# A Minibinder for a DUF6078 Family Protein, One Change at a Time

The target is a DUF6078 family protein from Parabacteroides, and the sequence below may be one domain of it.

Target sequence: MLGKNESVQVPSRFALCYKSDCRRAGECLRYQVAECVSGERFVVCVVNPLSISSDEGCGQFKACHVLKYAYGMTGVWDRLPYRTVKDVRYCMLSHFGKTHFYRLMRKQRCFRPEDQVYVEGVFRKFGIANELVFDSYQLDYEW

Starting binder, 65 residues: GRNVVFDRRFPGLPGPPVVRIPGRVLDSDAGAPTFELTVPPDLTPAQRRALRRVARELGFTVRDA

Backbone model:
Amino acid sequence: MLGKNESVQVPSRFALCYKSDCRRAGECLRYQVAECVSGERFVVCVVNPLSISSDEGCGQFKACHVLKYAYGMTGVWDRLPYRTVKDVRYCMLSHFGKTHFYRLMRKQRCFRPEDQVYVEGVFRKFGIANELVFDSYQLDYEW
Amino acid sequence: GRNVVFDRRFPGLPGPPVVRIPGRVLDSDAGAPTFELTVPPDLTPAQRRALRRVARELGFTVRDA
Repeated sequence: MLGKNESVQVPSRFALCYKSDCRRAGECLRYQVAECVSGERFVVCVVNPLSISSDEGCGQFKACHVLKYAYGMTGVWDRLPYRTVKDVRYCMLSHFGKTHFYRLMRKQRCFRPEDQVYVEGVFRKFGIANELVFDSYQLDYEW
Repeated sequence: GRNVVFDRRFPGLPGPPVVRIPGRVLDSDAGAPTFELTVPPDLTPAQRRALRRVARELGFTVRDA
């Protein structure tokens, strides 16, 4: 499971922006998180201020979109018939691949929104849509 | 509905940067589950506004504790 520290940490490769006169600063995730990161890190990645030609032409803008990520599916299997478990897992293995699938099950990787849509579709196909509840969720920005 | 937990990040706002938010799975006639979030009573006003905005954007129901 991703720890709480990982959910608060701005990824180390996420470029920050300190251009306070940008007209989109209030909407830009890079600017909005820059001050909270700068007090905690000795070295940070930043958008090159010399490469920005205009607010409308900045190709580095990042919207402050919040997404729902999901972690783990350990509790759902015990509620399902064995044959249904096999069928669902077969679909997921085929879709995600073996390595990715087991990382998802071990909470070493999250289910992104599109991954959740796929899994929900599989559960719906087998008539068990209301049984799908992931182990936990995280509301975080789209880095 | 089943109880679940959401971790919500509040960078750059007063208060703790990550807050655990209780949630509950709601059944939906459309077949896909939806969620009800319980607003923790100890959020700052800024955190509370941010949470309610995100819940609206994601289509979650919100209940005060």

The structures and the effects described here were computed by a prediction model, not measured, and real binding may differ.

## 1. G31W

The first mutant carried G31W, in a loop of the binder. It was inferior by the score, so the parent sequence stayed as it was. Gly31 had only brushed the target's Ala129 and Asn130. With Trp31 the model settled on no trustworthy placement, which leaves no new contacts to compare. Glycine has no side chain, so adding one here, and a very large one, may have crowded a tight spot.

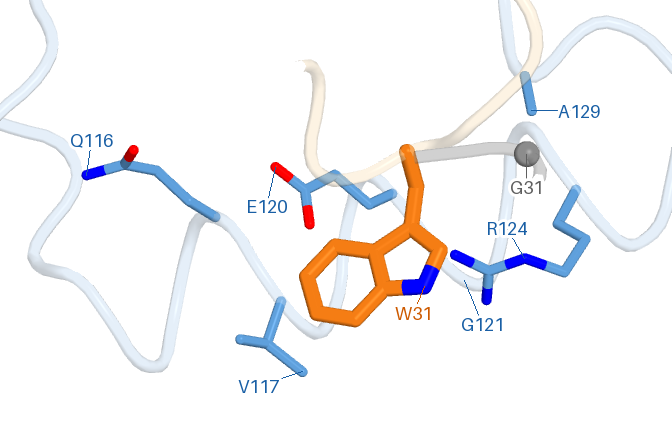
G31W laid onto the earlier design's pose, with the old side chain in gray, the new one in orange and target residues, among them Arg124 and Ala129, in blue. In every panel, a dashed line is a polar contact in that particular model; the description keeps to bonds found in a majority of the models.

## 2. F60T

F60T changed a loop residue that follows the binder's helix. By the score, this mutant was far inferior to the parent sequence, which was kept. Phe60 had rested its ring against the target's Lys68. No reliable pose came back for Thr60, so the fate of that contact is unknown. Threonine is much smaller and has no aromatic ring, and it probably could not cover the long lysine side chain as phenylalanine had.

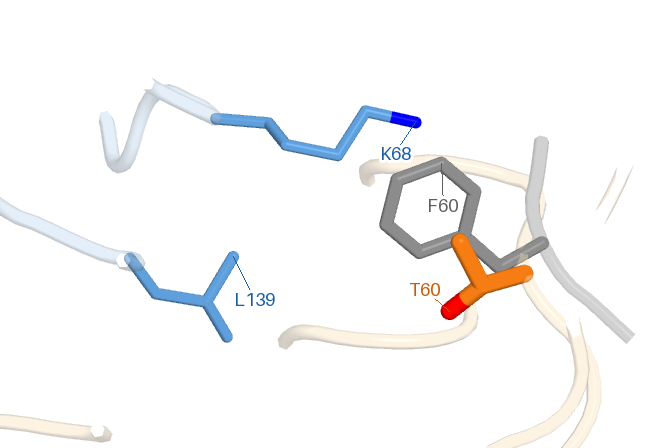
F60T, shown with the target's Lys68 and Leu139.

## 3. R2A

In the next mutant, R2A shortened a residue in the loop just before the binder's first strand. The result was far inferior by the score, and the parent sequence was retained. Arg2 had lain against the target's Arg79 and Val133, even though Arg79 carries the same positive charge. The model could not place the Ala2 mutant with confidence. Alanine removes the charge clash but also nearly all of the side chain, and the lost reach probably mattered more.

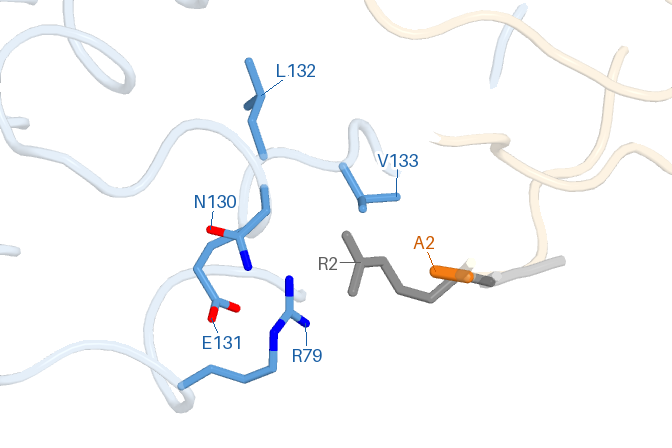
R2A, shown with target residues including Arg79 and Val133.

## 4. F60D

F60D returned to the loop position after the helix, this time with an acidic side chain. The mutant was inferior by the score, though its fall was smaller than that of F60T, and the parent sequence did not change. Phe60 had packed against the target's Lys68, and Asp60 gave no dependable pose. Aspartate is opposite in charge to lysine, yet that attraction evidently did not make up for the missing bulk of the ring.

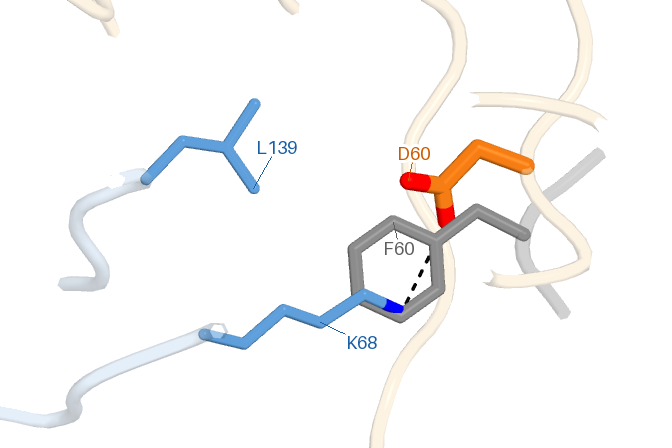
F60D, shown with the target's Lys68 and Leu139.

## 5. F35L

F35L replaced an aromatic residue on the binder's third strand with an aliphatic one. Far inferior by the score, the mutant was set aside. Phe35 had sat against two target residues, Lys68 and Tyr137. For Leu35 the model offered no pose worth trusting. Leucine is still hydrophobic, so greasiness alone does not seem to be enough here; the flat, wider ring of phenylalanine was probably what covered both neighbors.

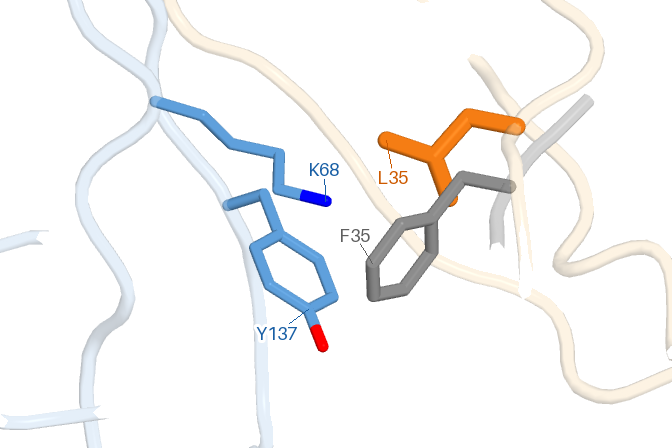
F35L, shown with the target's Lys68 and Tyr137.

## 6. V4E

V4E put a negative charge on the binder's first strand. The score rated this mutant far inferior, and the parent sequence carried on. Val4 had packed against the target's Tyr137, a small greasy side chain against an aromatic one. The complex with Glu4 could not be predicted with confidence. A charged group is costly to bury beside a hydrophobic surface, which is a likely reason for the drop.

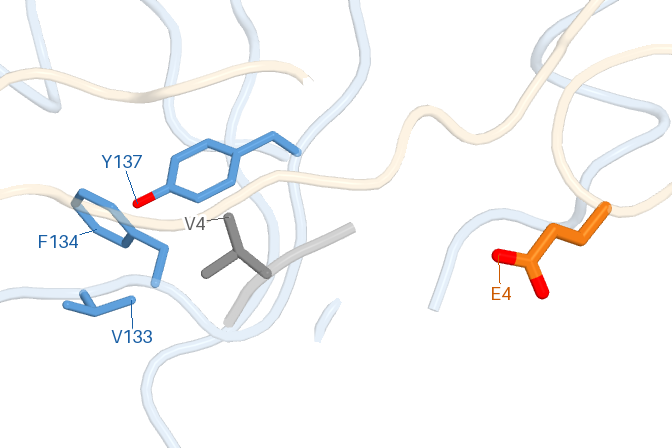
V4E laid onto the earlier design's pose, with the target's Val133, Phe134 and Tyr137.

## 7. V4F

V4F tested the same strand position with a side chain that was hydrophobic but larger. This mutant too was far inferior by the score, and the parent sequence held its place. Val4's contact with the target's Tyr137 was again the one at stake, and again no firm pose emerged. Since phenylalanine is as greasy as the site could ask for, size is the likelier problem: the space that valine fills may be too small for a ring.

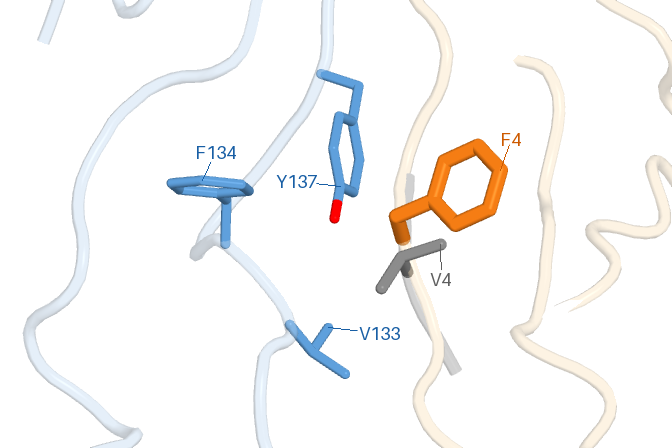
V4F laid onto the earlier design's pose, with the target's Val133, Phe134 and Tyr137.

## 8. V5E

V5E placed a glutamate next door on the first strand. The mutant was superior by the score and became the new parent sequence. Residue 5 is joined to the target's Tyr137 by a hydrogen bond between the two backbones, and that bond remained. Neither side chain was seen to touch the target. Elsewhere, the binder's Arg9 now packed against the target's Gln9, and its Pro33 against the target's Val133. If the side chain at this position faces water, a charged residue would suit it better than valine, but the contacts do not prove that this caused the gain.

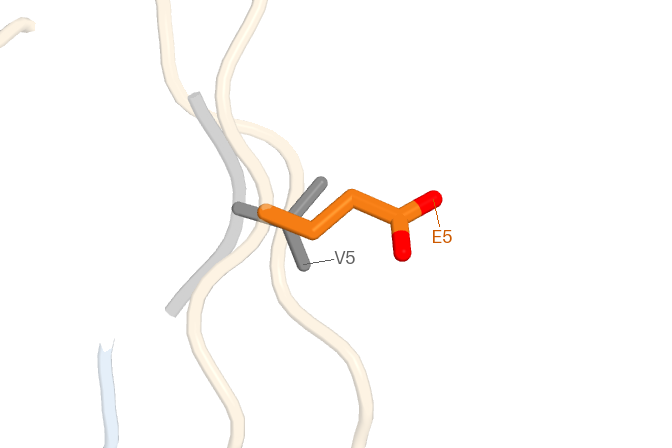
V5E, where no target residue is close enough to the side chain to be drawn.

## 9. G31N

G31N went into the new parent sequence, at the loop glycine already tested with tryptophan. By the score the mutant was far inferior, so Gly31 remained. The glycine had made only light contact with the target's Ala129 and Asn130, and Asn31 yielded no confident placement. Asparagine is much smaller than tryptophan yet fell further, so bulk alone cannot be the explanation. Perhaps a side chain of any kind is unwelcome here.

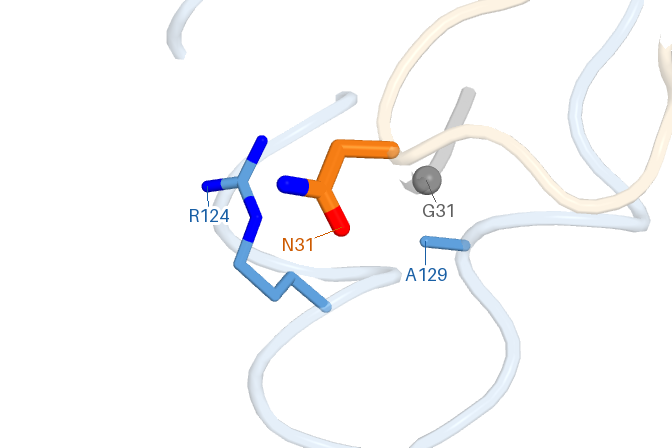
G31N, shown with the target's Arg124 and Ala129.

## 10. F35D

F35D exchanged the third-strand aromatic for a short, charged residue. The outcome was far inferior by the score, and the parent sequence was unchanged. At this stage Phe35 packed against the target's Tyr137. With Asp35, the model found no arrangement it could stand behind. Aspartate has neither the ring nor the hydrophobic surface to lie against a tyrosine, and its charge would probably be poorly placed there.

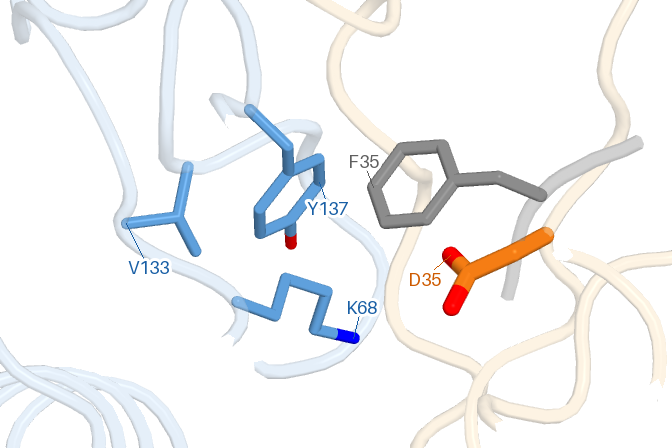
F35D, shown with the target's Lys68, Val133 and Tyr137.

## 11. P11Q

P11Q altered the loop that follows the first strand. This mutant was far inferior by the score, and Pro11 stayed in the parent sequence. The proline had nestled among three target residues: Val33, Tyr141 and Trp143. The Gln11 version produced no reliable pose. Those neighbors are largely hydrophobic, and glutamine's polar end group is probably a poorer match for them than proline's compact, nonpolar ring.

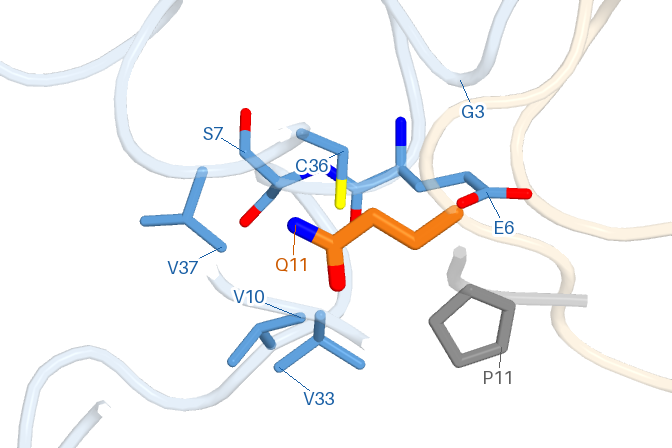
P11Q laid onto the earlier design's pose, with target residues including Val10, Val33 and Cys36.

## 12. L58A

L58A trimmed a leucine on the binder's helix. Despite the modest look of the change, the mutant was far inferior by the score and was not carried forward. Leu58 had only grazed the target's Val66, Lys68 and Leu139, and Ala58 left the model without a confident pose. Such light contacts do not readily explain so large a fall. The lost hydrophobic bulk may have mattered within the binder itself, but the contacts cannot confirm it.

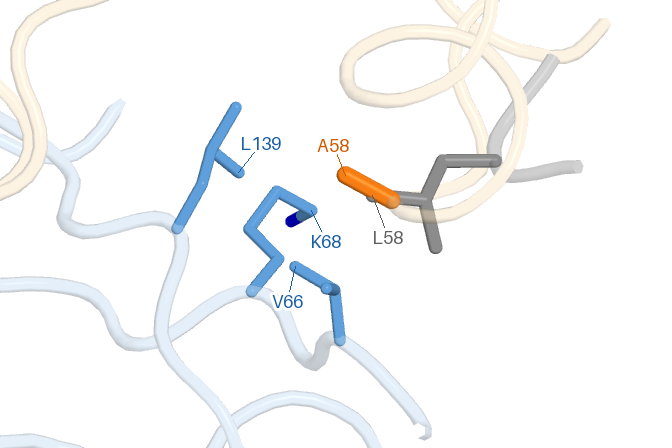
L58A laid onto the earlier design's pose, with the target's Val66, Lys68 and Leu139.

## 13. R2Y

R2Y brought an aromatic side chain to the loop before the first strand. It proved far inferior by the score, and the parent sequence kept its arginine. In that parent, Arg2 stood close to the target's Arg79, like charge near like charge. Tyr2 removed the repulsion, yet the model gave no trustworthy pose. Tyrosine is large but stiff, and it may not fit along this surface as a long, flexible chain can.

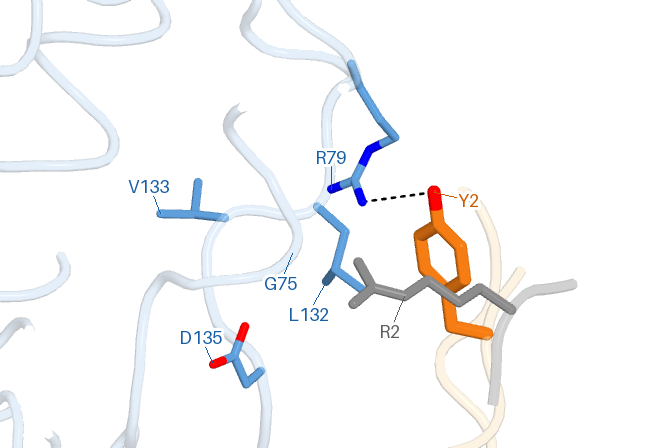
R2Y, shown with target residues including Arg79, Leu132 and Val133.

## 14. R8M

R8M replaced a charged residue on the first strand with a nonpolar one of similar length. The mutant was superior by the score, and it took over as the parent sequence, now holding both V5E and R8M. Arg8 had packed against the target's Leu139, and Met8 did the same. The binder's Arg2 also came to rest against the target's Arg79. A likely reason for the gain is that uncharged methionine is a more natural partner for leucine than arginine is.

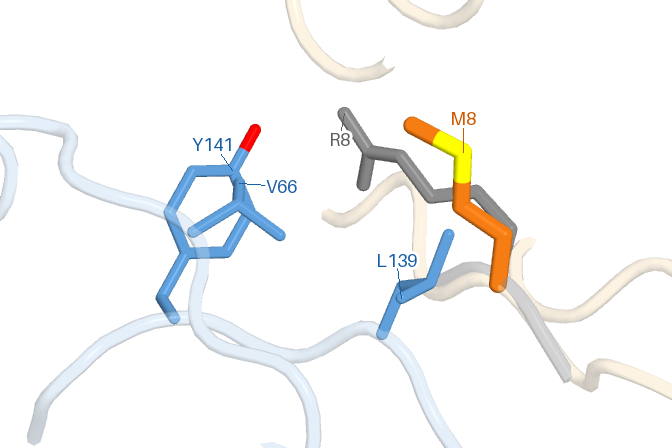
R8M, shown with the target's Val66, Leu139 and Tyr141.

## 15. R2M

R2M tried a long, uncharged side chain in the loop before the first strand. It was level with the parent sequence by the score, so Arg2 was kept. Arg2 had packed on the target's Arg79 despite the matching charge; Met2 packed there too and added the target's Val133. Losing the repulsion and gaining a contact brought no visible benefit. Methionine's length and flexibility, which arginine shares, may be why it was tolerated where alanine and tyrosine were not.

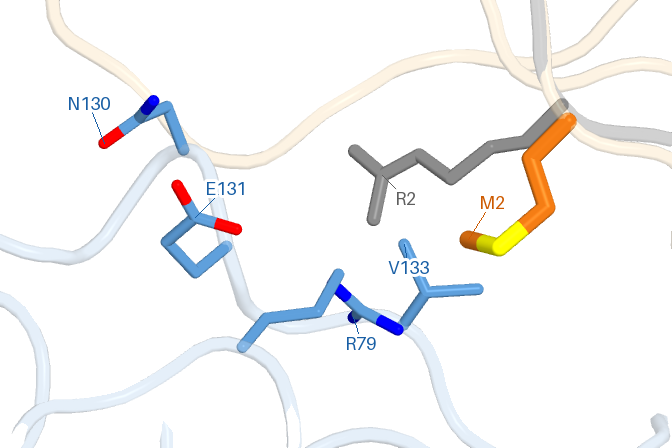
R2M, shown with the target's Arg79, Asn130, Glu131 and Val133.

## 16. F35I

F35I put a branched aliphatic residue on the third strand. Its score was far inferior, and the parent sequence stood. Here the model did give a pose to compare, and Ile35 still packed against the target's Tyr137, as Phe35 had. The losses lay elsewhere: the binder's Arg2 left the target's Arg79, and two backbone hydrogen bonds vanished, Asp7 to the target's Tyr137 and Arg9 to its Leu139. The smaller, ringless side chain may have held the neighboring strand less firmly.

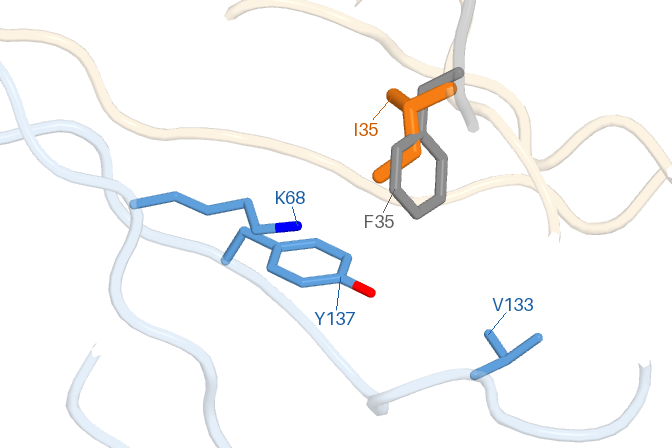
F35I, shown with the target's Lys68, Val133 and Tyr137.

## 17. F35L

F35L was made again, now in a parent sequence that carried V5E and R8M. As before, the mutant was far inferior by the score, and Phe35 remained. Leu35 kept its contact with the target's Tyr137. However, the backbone hydrogen bond from the binder's Arg9 to the target's Leu139 was lost, as were the packing of Pro11 on the target's Trp143 and of Ala32 on its Glu120. Once more, the missing aromatic ring is the likeliest cause.

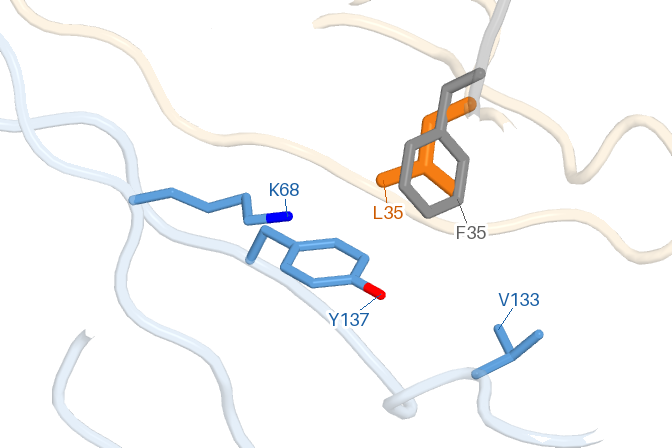
F35L in the later parent sequence, shown with the target's Lys68, Val133 and Tyr137.

## 18. A30D

A30D added an acidic side chain to the loop before the third strand. The score put the mutant on a par with the parent sequence, which was kept. The backbone of Ala30 had formed a hydrogen bond to the target's Arg124, whereas Asp30 merely grazed that arginine. Opposite charges might have been expected to help, but no firm contact between them appeared. Their attraction at a distance may have offset the lost hydrogen bond.

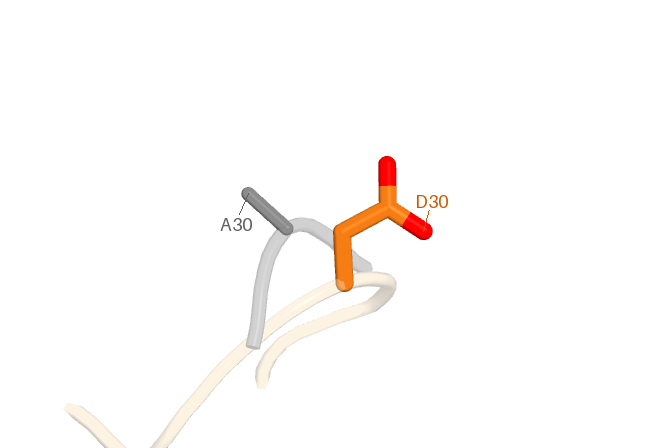
A30D, where no target residue is close enough to the side chain to be drawn.

## 19. G12F

G12F gave a large aromatic side chain to the loop after the first strand. This mutant was superior by the score and replaced the parent sequence. Gly12 had barely met the target's Gln32 and Cys36. Phe12 packed against four target residues, Leu29, Gln32, Val33 and Tyr141. The binder's Arg2 also gained packing on the target's Val133, and Asp7 on its Gln138. The ring probably filled a largely hydrophobic hollow that glycine had left empty.

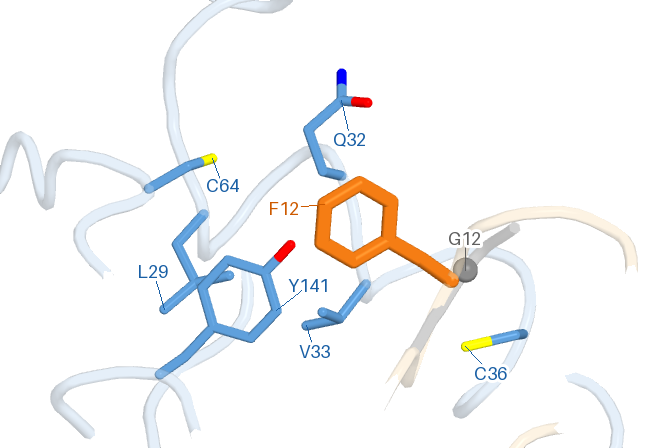
G12F, shown with target residues including Leu29, Gln32, Val33 and Tyr141.

## The best design

The best design was this last mutant, which combined V5E, R8M and G12F and was far superior to the starting binder by the score.

Final binder: GRNVEFDMRFPFLPGPPVVRIPGRVLDSDAGAPTFELTVPPDLTPAQRRALRRVARELGFTVRDA

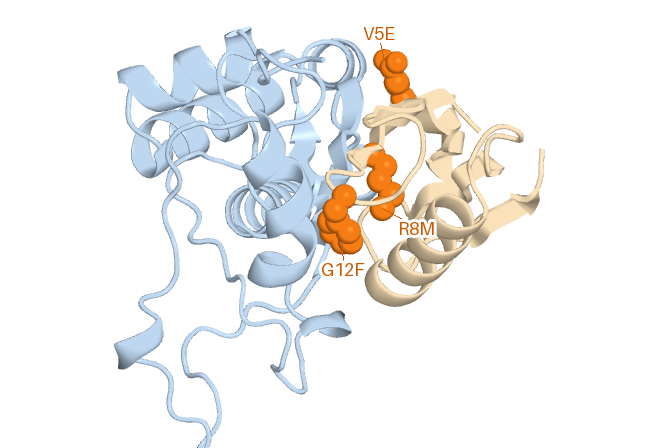
The whole complex, with the target in pale blue, the binder in pale orange and the side chains that differ from the start as orange spheres.

## What this target wants from a binder

The predictions favor a binder whose first strand pairs with the target strand running through Tyr137 and Leu139. In the best design, backbone hydrogen bonds from Glu5, Asp7 and Arg9 hold the two together. Along that strand, each position has its own needs. Position 4 favors a compact hydrophobic residue such as valine, since both a charge and a larger ring scored far lower. Position 5 accepts glutamate, whose side chain does not touch the target. Position 8, over the target's Leu139, favors methionine over arginine.

Aromatic residues matter at three places. Phe35 lies against the target's Tyr137, and leucine, isoleucine and aspartate all failed to replace it by the score. Phe60 covers the target's Lys68, where neither threonine nor aspartate sufficed. Phe12 fills the hollow lined by the target's Leu29, Gln32, Val33 and Tyr141. Beside it, Pro11 is favored over glutamine against the target's Tyr141 and Trp143.

Position 2 favors a long, flexible side chain near the target's Arg79 and Val133. Arginine and methionine scored alike there, while alanine and tyrosine fell far behind, although these were not all tested in the same parent sequence. Position 30 tolerated aspartate without profit.

What the predictions advise against is trimming the hydrophobic side chains at positions 35, 58 and 60, or adding a side chain at Gly31. The glycine at position 12 shows that the opposite can also hold: where a glycine faces an unfilled hydrophobic hollow, a large ring may be expected to help. The reasons for the effects at positions 5, 31 and 58 remain the least certain, because the contacts there explain little.